Shaping a minibinder against SepF

A surface that mixes oily and charged side chains poses two chemical problems at once. A binder must cover the hydrophobic patches closely, and it must give the polar groups beside them either a partner or access to water. This site on the cell division protein SepF, from Acholeplasmataceae, is such a surface. Every structure and binding outcome here is predicted by computation, and none is measured.

Target sequence: MGLFSFFKKKPKEEAIKKQETVELIIFEQLEDADDTHLTRLATELINGKPLVINLEQLDIDGANKVIAFLSGVIYTIEGEISNIKEKIFLFGPTDVYTDGSVRKLLENL

Starting minibinder, 89 residues: QNEKLLLKSPEYEAFLRFGEKEDSFDIFKKYAVFDVEARMELIEESGEEVSKKVKKLAKKFIKSVKKGGIDKETLIELYSDVMEAFAEN

Backbone model:
Amino acid sequence: MGLFSFFKKKPKEEAIKKQETVELIIFEQLEDADDTHLTRLATELINGKPLVINLEQLDIDGANKVIAFLSGVIYTIEGEISNIKEKIFLFGPTDVYTDGSVRKLLENL
Amino acid sequence: QNEKLLLKSPEYEAFLRFGEKEDSFDIFKKYAVFDVEARMELIEESGEEVSKKVKKLAKKFIKSVKKGGIDKETLIELYSDVMEAFAEN
């Protein structure tokens, strides 16, 4: 709140959410589908942090394991999964950054 | 001083490392430009002046992304320079 105390209510709230999206999103390239990595990612999702996960370095079995596991978590938190590039997925709430503007940005690659 | 806290966050550092990967770089570029533009817009909406340093570095970064051809490490460094300038404002 500090630097933005001079904002009007609506613009201040919207601007804070835009800035916080970078702070709250986990961007990660997975090197394996190890259960420890999956548990950590699940914890982040449950804590409300969206994930942008690059699965490029995983074989098909590993990538499917990650997607299946995180899909179960997503179902529980009533979130959504988006494929934003061939091997890169967005996991998180339906309104990733309020009105889906971040989801649209990332999907239009 | 929220900008200084952002630069120390694990999420920010993870974003920089994500951008270093070849297959992730296009996503990094697009989101980094969005982030810089959003921060500039935020300052302007507040009625505050954007410092000359921030303007110069943000313009340089965005222009470099649009022009292409610059190597990945240099572009990520430019983004970091812009973020540091925001934190000094």

The binder initially engages mainly through its second and third helices. Its F15, F18 and Y31 gather around target F27, on a strand, while its I27 lies against target I84, K85, I88 and L109. Nearby, binder S24 hydrogen-bonds to target N54, and binder D23 sits close to the similarly charged target E56. Each mutant is built on, and compared with, the current lead, meaning the best design so far.

With Q1V/F15I/Y31W, the binder ends up with far worse predicted binding, and no reliable pose emerges. Binder Q1 has no steady contact to lose, but F15 and Y31 both meet target F27. Branched isoleucine or bulky tryptophan may fit poorly there, although the effects of these substitutions cannot be separated.

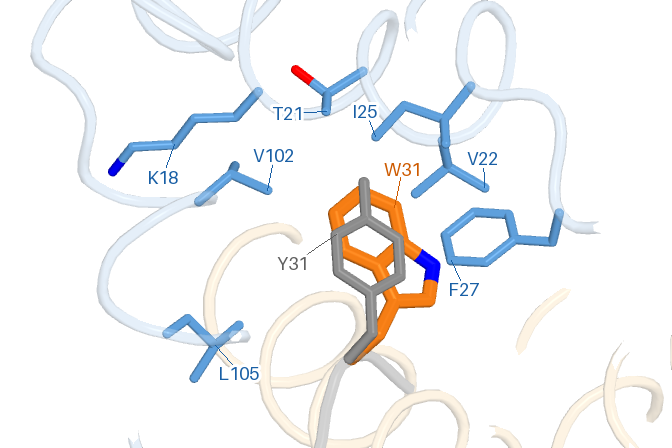
Y31W laid onto the earlier pose, with the old side chain gray, the new one orange, and target residues including V22, I25 and F27 blue. Only one of the repeated predictions is pictured each time, with dashes for its possible hydrogen bonds; the discussion ignores those that don't recur across predictions.

With K21S, the binder is predicted to hold the target more tightly. The lysine, in the loop between the second and third helices, rests against target Q29. In a shifted pose, serine instead hydrogen-bonds to target N54 and E56, and binder F34 gains contact with target V22. A short hydroxyl side chain seems to suit this polar patch, even though binder D23 now also approaches the acidic target E86. K21S is carried forward.

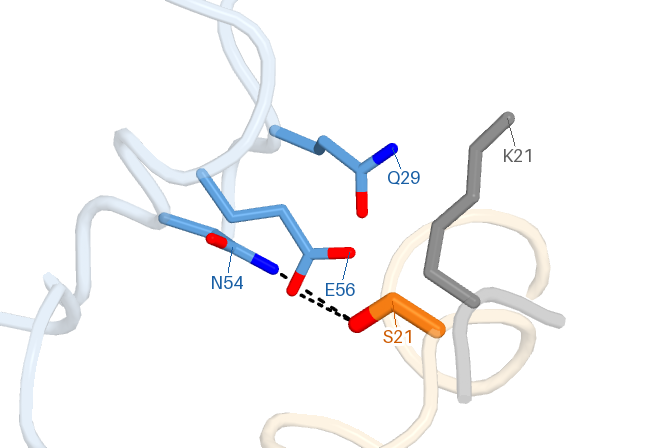
K21S near target Q29, N54 and E56, with the old binder laid onto the new pose.

Next is the binder carrying R17T, which falls far below the current lead in predicted binding. The arginine, on the second helix, only grazes target Q29, yet the mutant cannot be placed with confidence. The contacts do not explain this. One possibility is that threonine, which branches close to the backbone, is less comfortable in the helix.

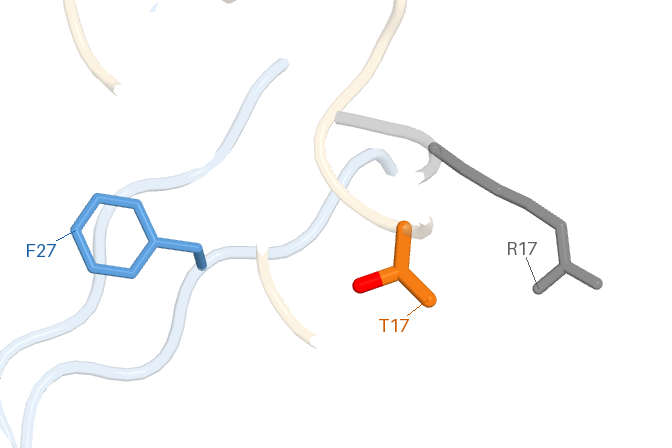
R17T with target F27.

As for F15G/Y31M/A38R, modelled binding ends up far worse, without a dependable pose. Binder A38 hardly reaches target K18, whereas binder F15 contacts target F27 and binder Y31 contacts target I25, F27 and L105. Removing both rings is a plausible cause, and glycine may also loosen the second helix, but this mutant alone cannot assign blame.

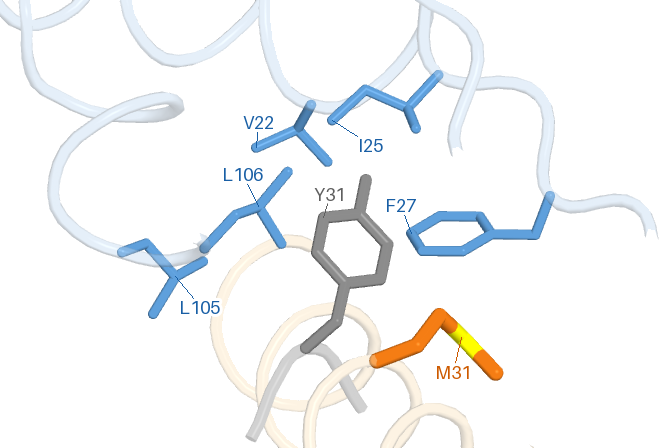
Y31M laid onto the earlier pose, near target V22, I25, F27 and L105.

With A38R alone, the binder is expected to bind more tightly. This third-helix position trades a glancing contact with target K18 for equally light ones with target E20 and T21. The pose shifts, moving binder D23 away from target E86 and binder Y31 off target L105. Reduced repulsion may help, as may a positive charge near target E20, though no salt bridge appears. A38R is kept, and the preceding loss now points toward F15G, Y31M or both.

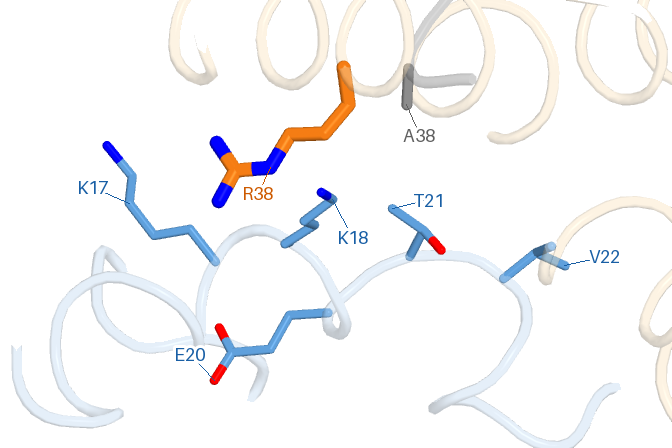
A38R beside target K18, E20 and T21.

The binder carrying D23N underperforms the current lead by a wide predicted margin. On the third helix, asparagine replaces a like-charge approach to target E56 with a hydrogen bond, and backbone hydrogen bonds appear elsewhere. However, binder F15 loses target F27, and binder F18 loses target E28. The lost packing may outweigh the polar gains, so a local repair has to be judged across the whole interface.

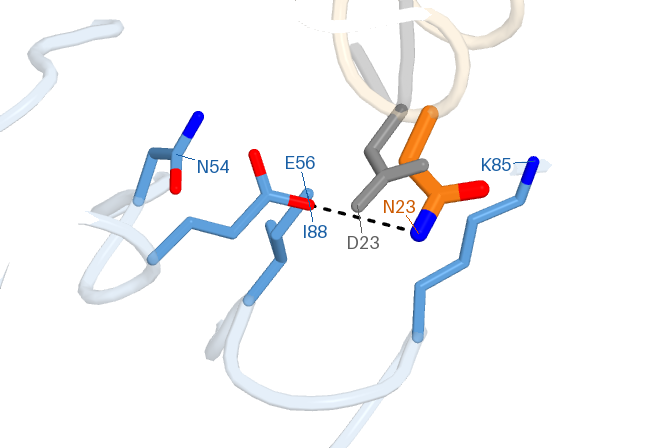
D23N among target N54, E56, K85 and I88.

As for Y31A, the binder ends up far worse in computed binding. In the current lead, this third-helix tyrosine lies against target V22, I25, F27 and V102 and hydrogen-bonds to the backbone of V22. Alanine has neither the ring nor the hydroxyl, and no trustworthy pose is found. This arrangement of the complex apparently depends on the tyrosine.

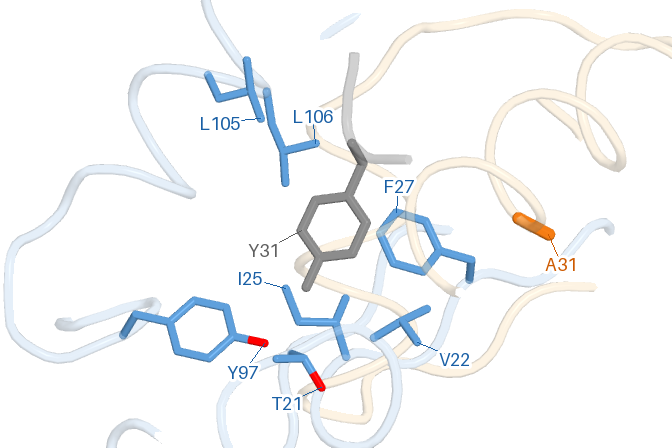
Y31A laid onto the earlier pose, near target V22, I25 and F27.

With S21T, the predicted grip on the target is far weaker. Threonine retains the hydroxyl that serine offers to target N54 and E56, yet the binding mode becomes uncertain. Its extra methyl group may crowd the site or turn the hydroxyl away, suggesting that shape matters here as much as polarity.

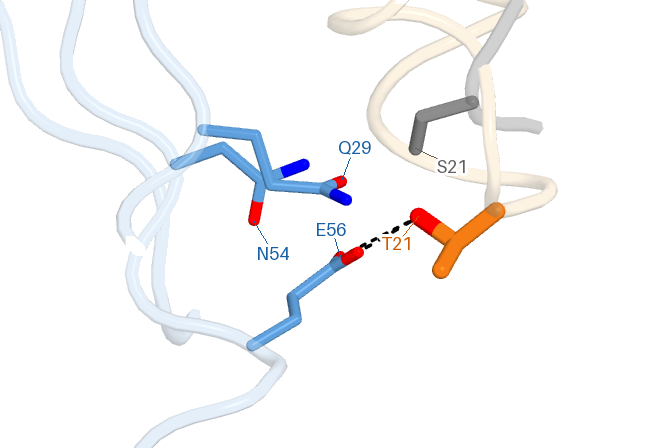
S21T with target Q29, N54 and E56.

The mutant carrying I27A trails the current lead badly in modelled binding. Isoleucine reaches from the third helix to target I84, I88 and L109, whereas alanine reaches only I88. The pose shifts and binder S21 loses its hydrogen bond to target N54. New contacts, including binder F18 with target I88, apparently cannot make up for an underfilled hydrophobic patch.

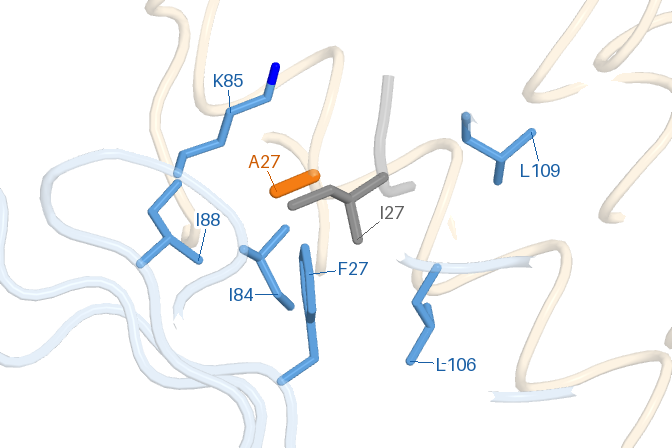
I27A facing target I84, I88 and L109.

As for F15K, predicted binding ends up far worse. Phenylalanine rests on target F27, but lysine finds no lasting partner. In the shifted pose, binder F28 takes up contact with target F27, while binder F18 lets go of target V52 and N54. A flexible, charged side chain seems a poor replacement for a ring that may help position its neighbours.

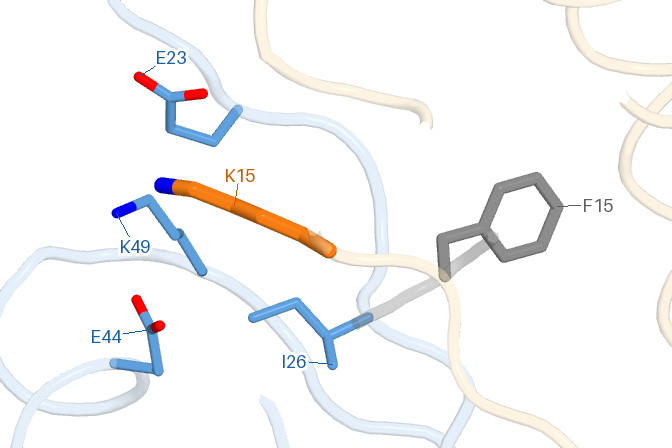
F15K near target E23, I26, E44 and K49, with the old binder laid onto the new pose.

With R17K/Y31A/I70T, the binder is predicted to bind more tightly. The pose shifts, and binder K17 lies against target E31 and forms a salt bridge with it, where arginine only brushed Q29 and E31. Binder A31 keeps contact with target F27 while giving up the tyrosine's other partners. Binder position 70, in a loop, has no steady contact before or after.

Y31A is very damaging alone, so its effect evidently depends on the accompanying substitutions. The salt bridge may support a pose that no longer needs the large ring, but no single change can take the credit. All three are carried forward.

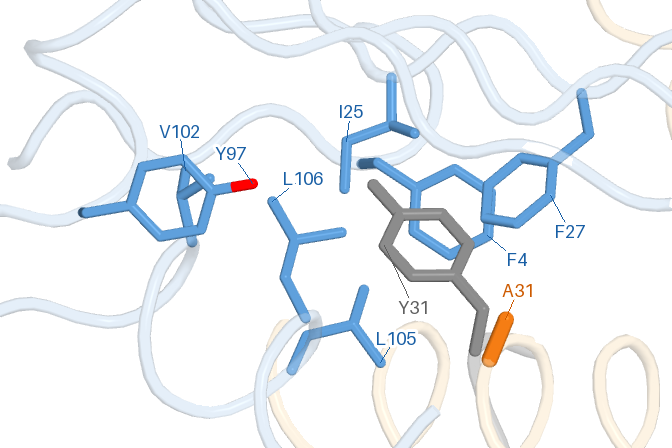
Y31A with target residues including F4, I25, F27 and Y97.

The binder carrying E13K falls far short of the current lead in computed binding. Neither side chain at this second-helix position makes steady contact with the target, so the contacts offer no explanation. The pose does move, perhaps because reversing a charge alters interactions within the binder.

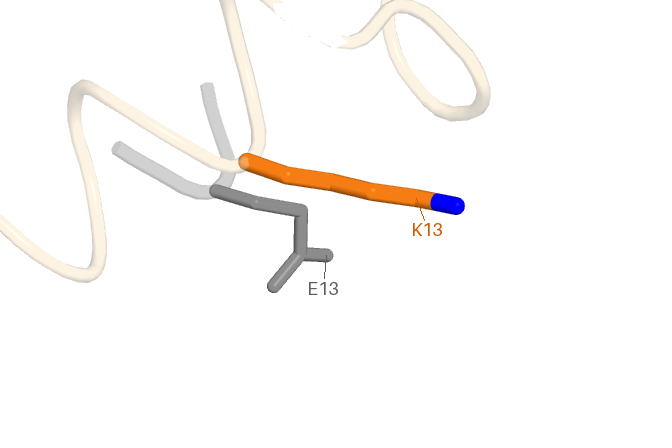
E13K, with no target residue close enough to be drawn.

As for D26E, the binder is expected to bind far worse. Aspartate on the third helix lightly touches target K85, while glutamate skims target L109 in a shifted pose that also brings binder K30 against L109. The charge is unchanged, so the extra length may be responsible, though such faint contacts explain little.

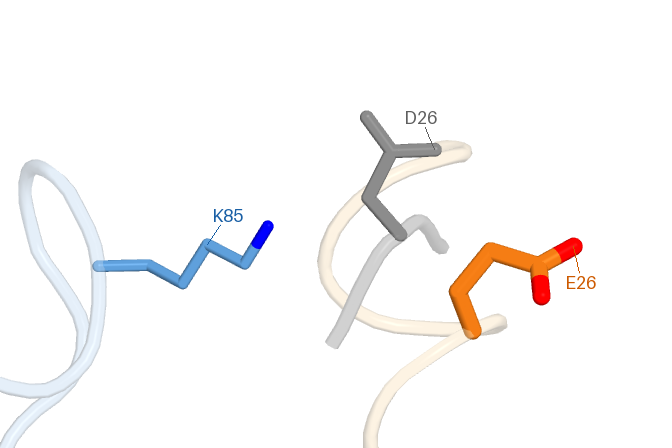
D26E beside target K85.

With L75I, modelled binding is far less tight. This fifth-helix position has no steady target contact with either residue, yet the pose changes. Moving the side chain's branch point could disturb the binder's own packing, but the interface contacts reveal no cause.

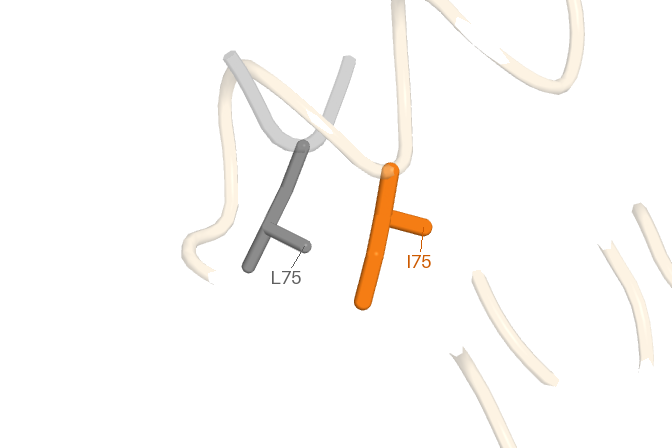
L75I, with no target residue near enough to appear.

Next comes the binder carrying L42F, which roughly matches the current lead in predicted binding. The pose shifts, but neither leucine nor phenylalanine engages the target consistently from this part of the third helix. The larger side chain seems tolerated without adding anything, and leucine stays.

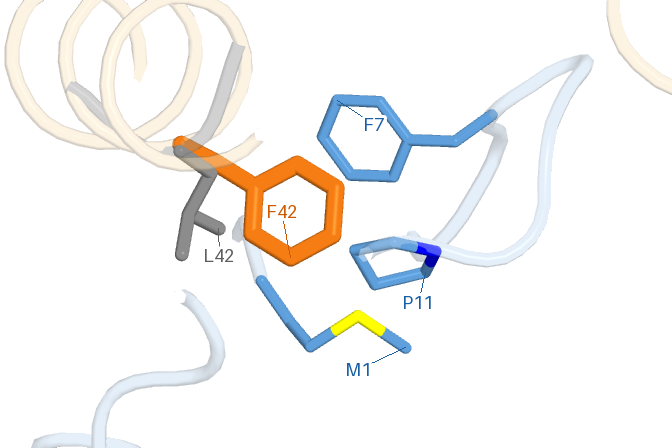
L42F with target M1, F7 and P11, the old binder laid onto the new pose.

As for D35A, computed binding ends up far worse. Aspartate on the third helix lies against target F4. Alanine instead meets target I25 and Y97, with a backbone hydrogen bond to Y97. As the binder shifts, however, its S21 loses the hydrogen bonds to target N54 and E56. New contacts along the helix may thus come at the expense of the loop's polar anchor.

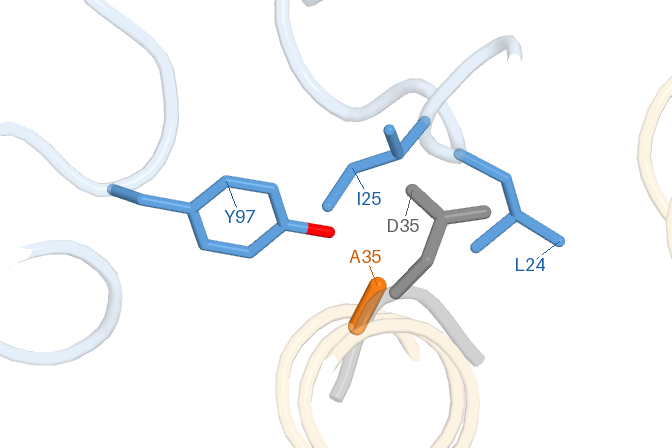
D35A near target L24, I25 and Y97, with the old binder laid onto the new pose.

With L6F/F15Q/D35E, the binder is predicted to bind far less tightly and has no convincing pose. In the current lead, L6 on the first helix has no steady partner, F15 touches target L3 and F27, and D35 touches target F4. Polar glutamine at binder position 15 is a reasonable suspect given F15K, but either of the other substitutions could contribute.

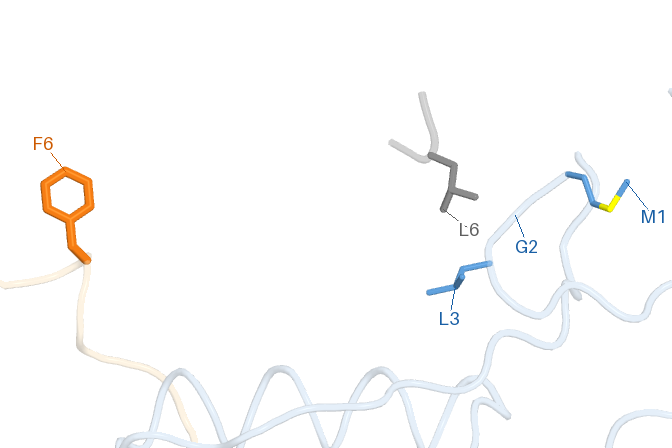
L6F laid onto the earlier pose, near target M1, G2 and L3.

The binder carrying E11Y/A31E/R38Q greatly underperforms the current lead in the prediction, and its placement is unresolved. Binder E11, on the second helix, contacts target I26 and sits near the like-charged E44, while binder R38 now lacks a steady contact. Tyrosine would remove that repulsion but add bulk, and glutamate at binder position 31 would put a charge against target F27. That mismatch is a plausible cause, though it is not tested alone.

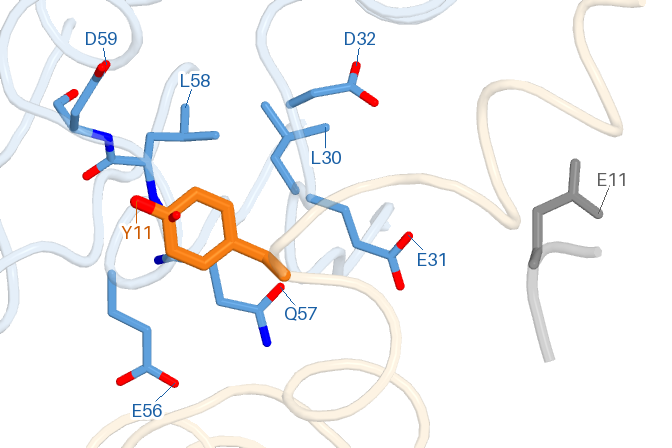
E11Y laid onto the earlier pose, with target residues including E31, D32 and E56.

The best design overall is R17K/K21S/Y31A/A38R/I70T, which is predicted to bind far better than the starting binder and has a confidently modelled interface.

Final sequence: QNEKLLLKSPEYEAFLKFGESEDSFDIFKKAAVFDVERRMELIEESGEEVSKKVKKLAKKFIKSVKKGGTDKETLIELYSDVMEAFAEN

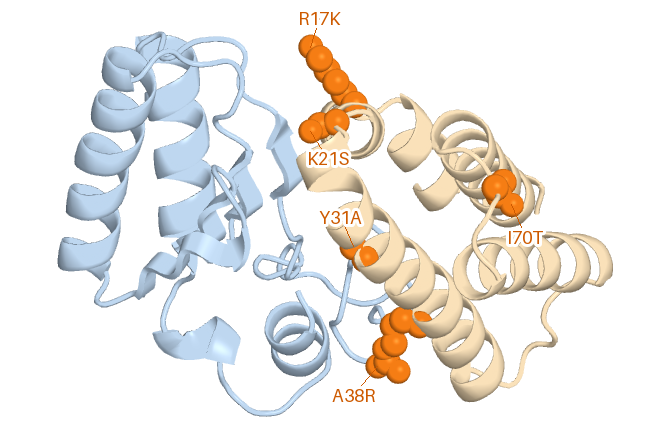
The whole final complex, with the target pale blue, the binder pale orange, and side chains that differ from the start as orange spheres.

The predictions favor a binder that surrounds target F27 with hydrophobic side chains. Aromatic F15 and F18 supply these from the binder's second helix, although F18 is never varied. From the third helix, binder I27 adds the bulk to reach target I84, I88 and L109 as well. Binder position 31 can be as small as alanine, but only does well that way here alongside R17K/I70T.

At the polar edge, the predictions favor a small serine at binder position 21, hydrogen-bonding to target N54 and E56, with binder S24 also engaging N54. Lysine at binder position 17 pairs with target E31. Aspartate is preferred over the replacements tried at binder positions 23, 26 and 35, and arginine over alanine at 38, despite its lack of a steady final contact.

The changes to avoid in the binder, by these predictions, are replacing F15, shrinking I27, and putting threonine at 17 or 21. Positions without target contacts, such as binder E13 and L75, are not automatically free to vary. A new hydrogen bond appears to be worth little on this target if the hydrophobic packing or the loop's polar contacts are lost in making it.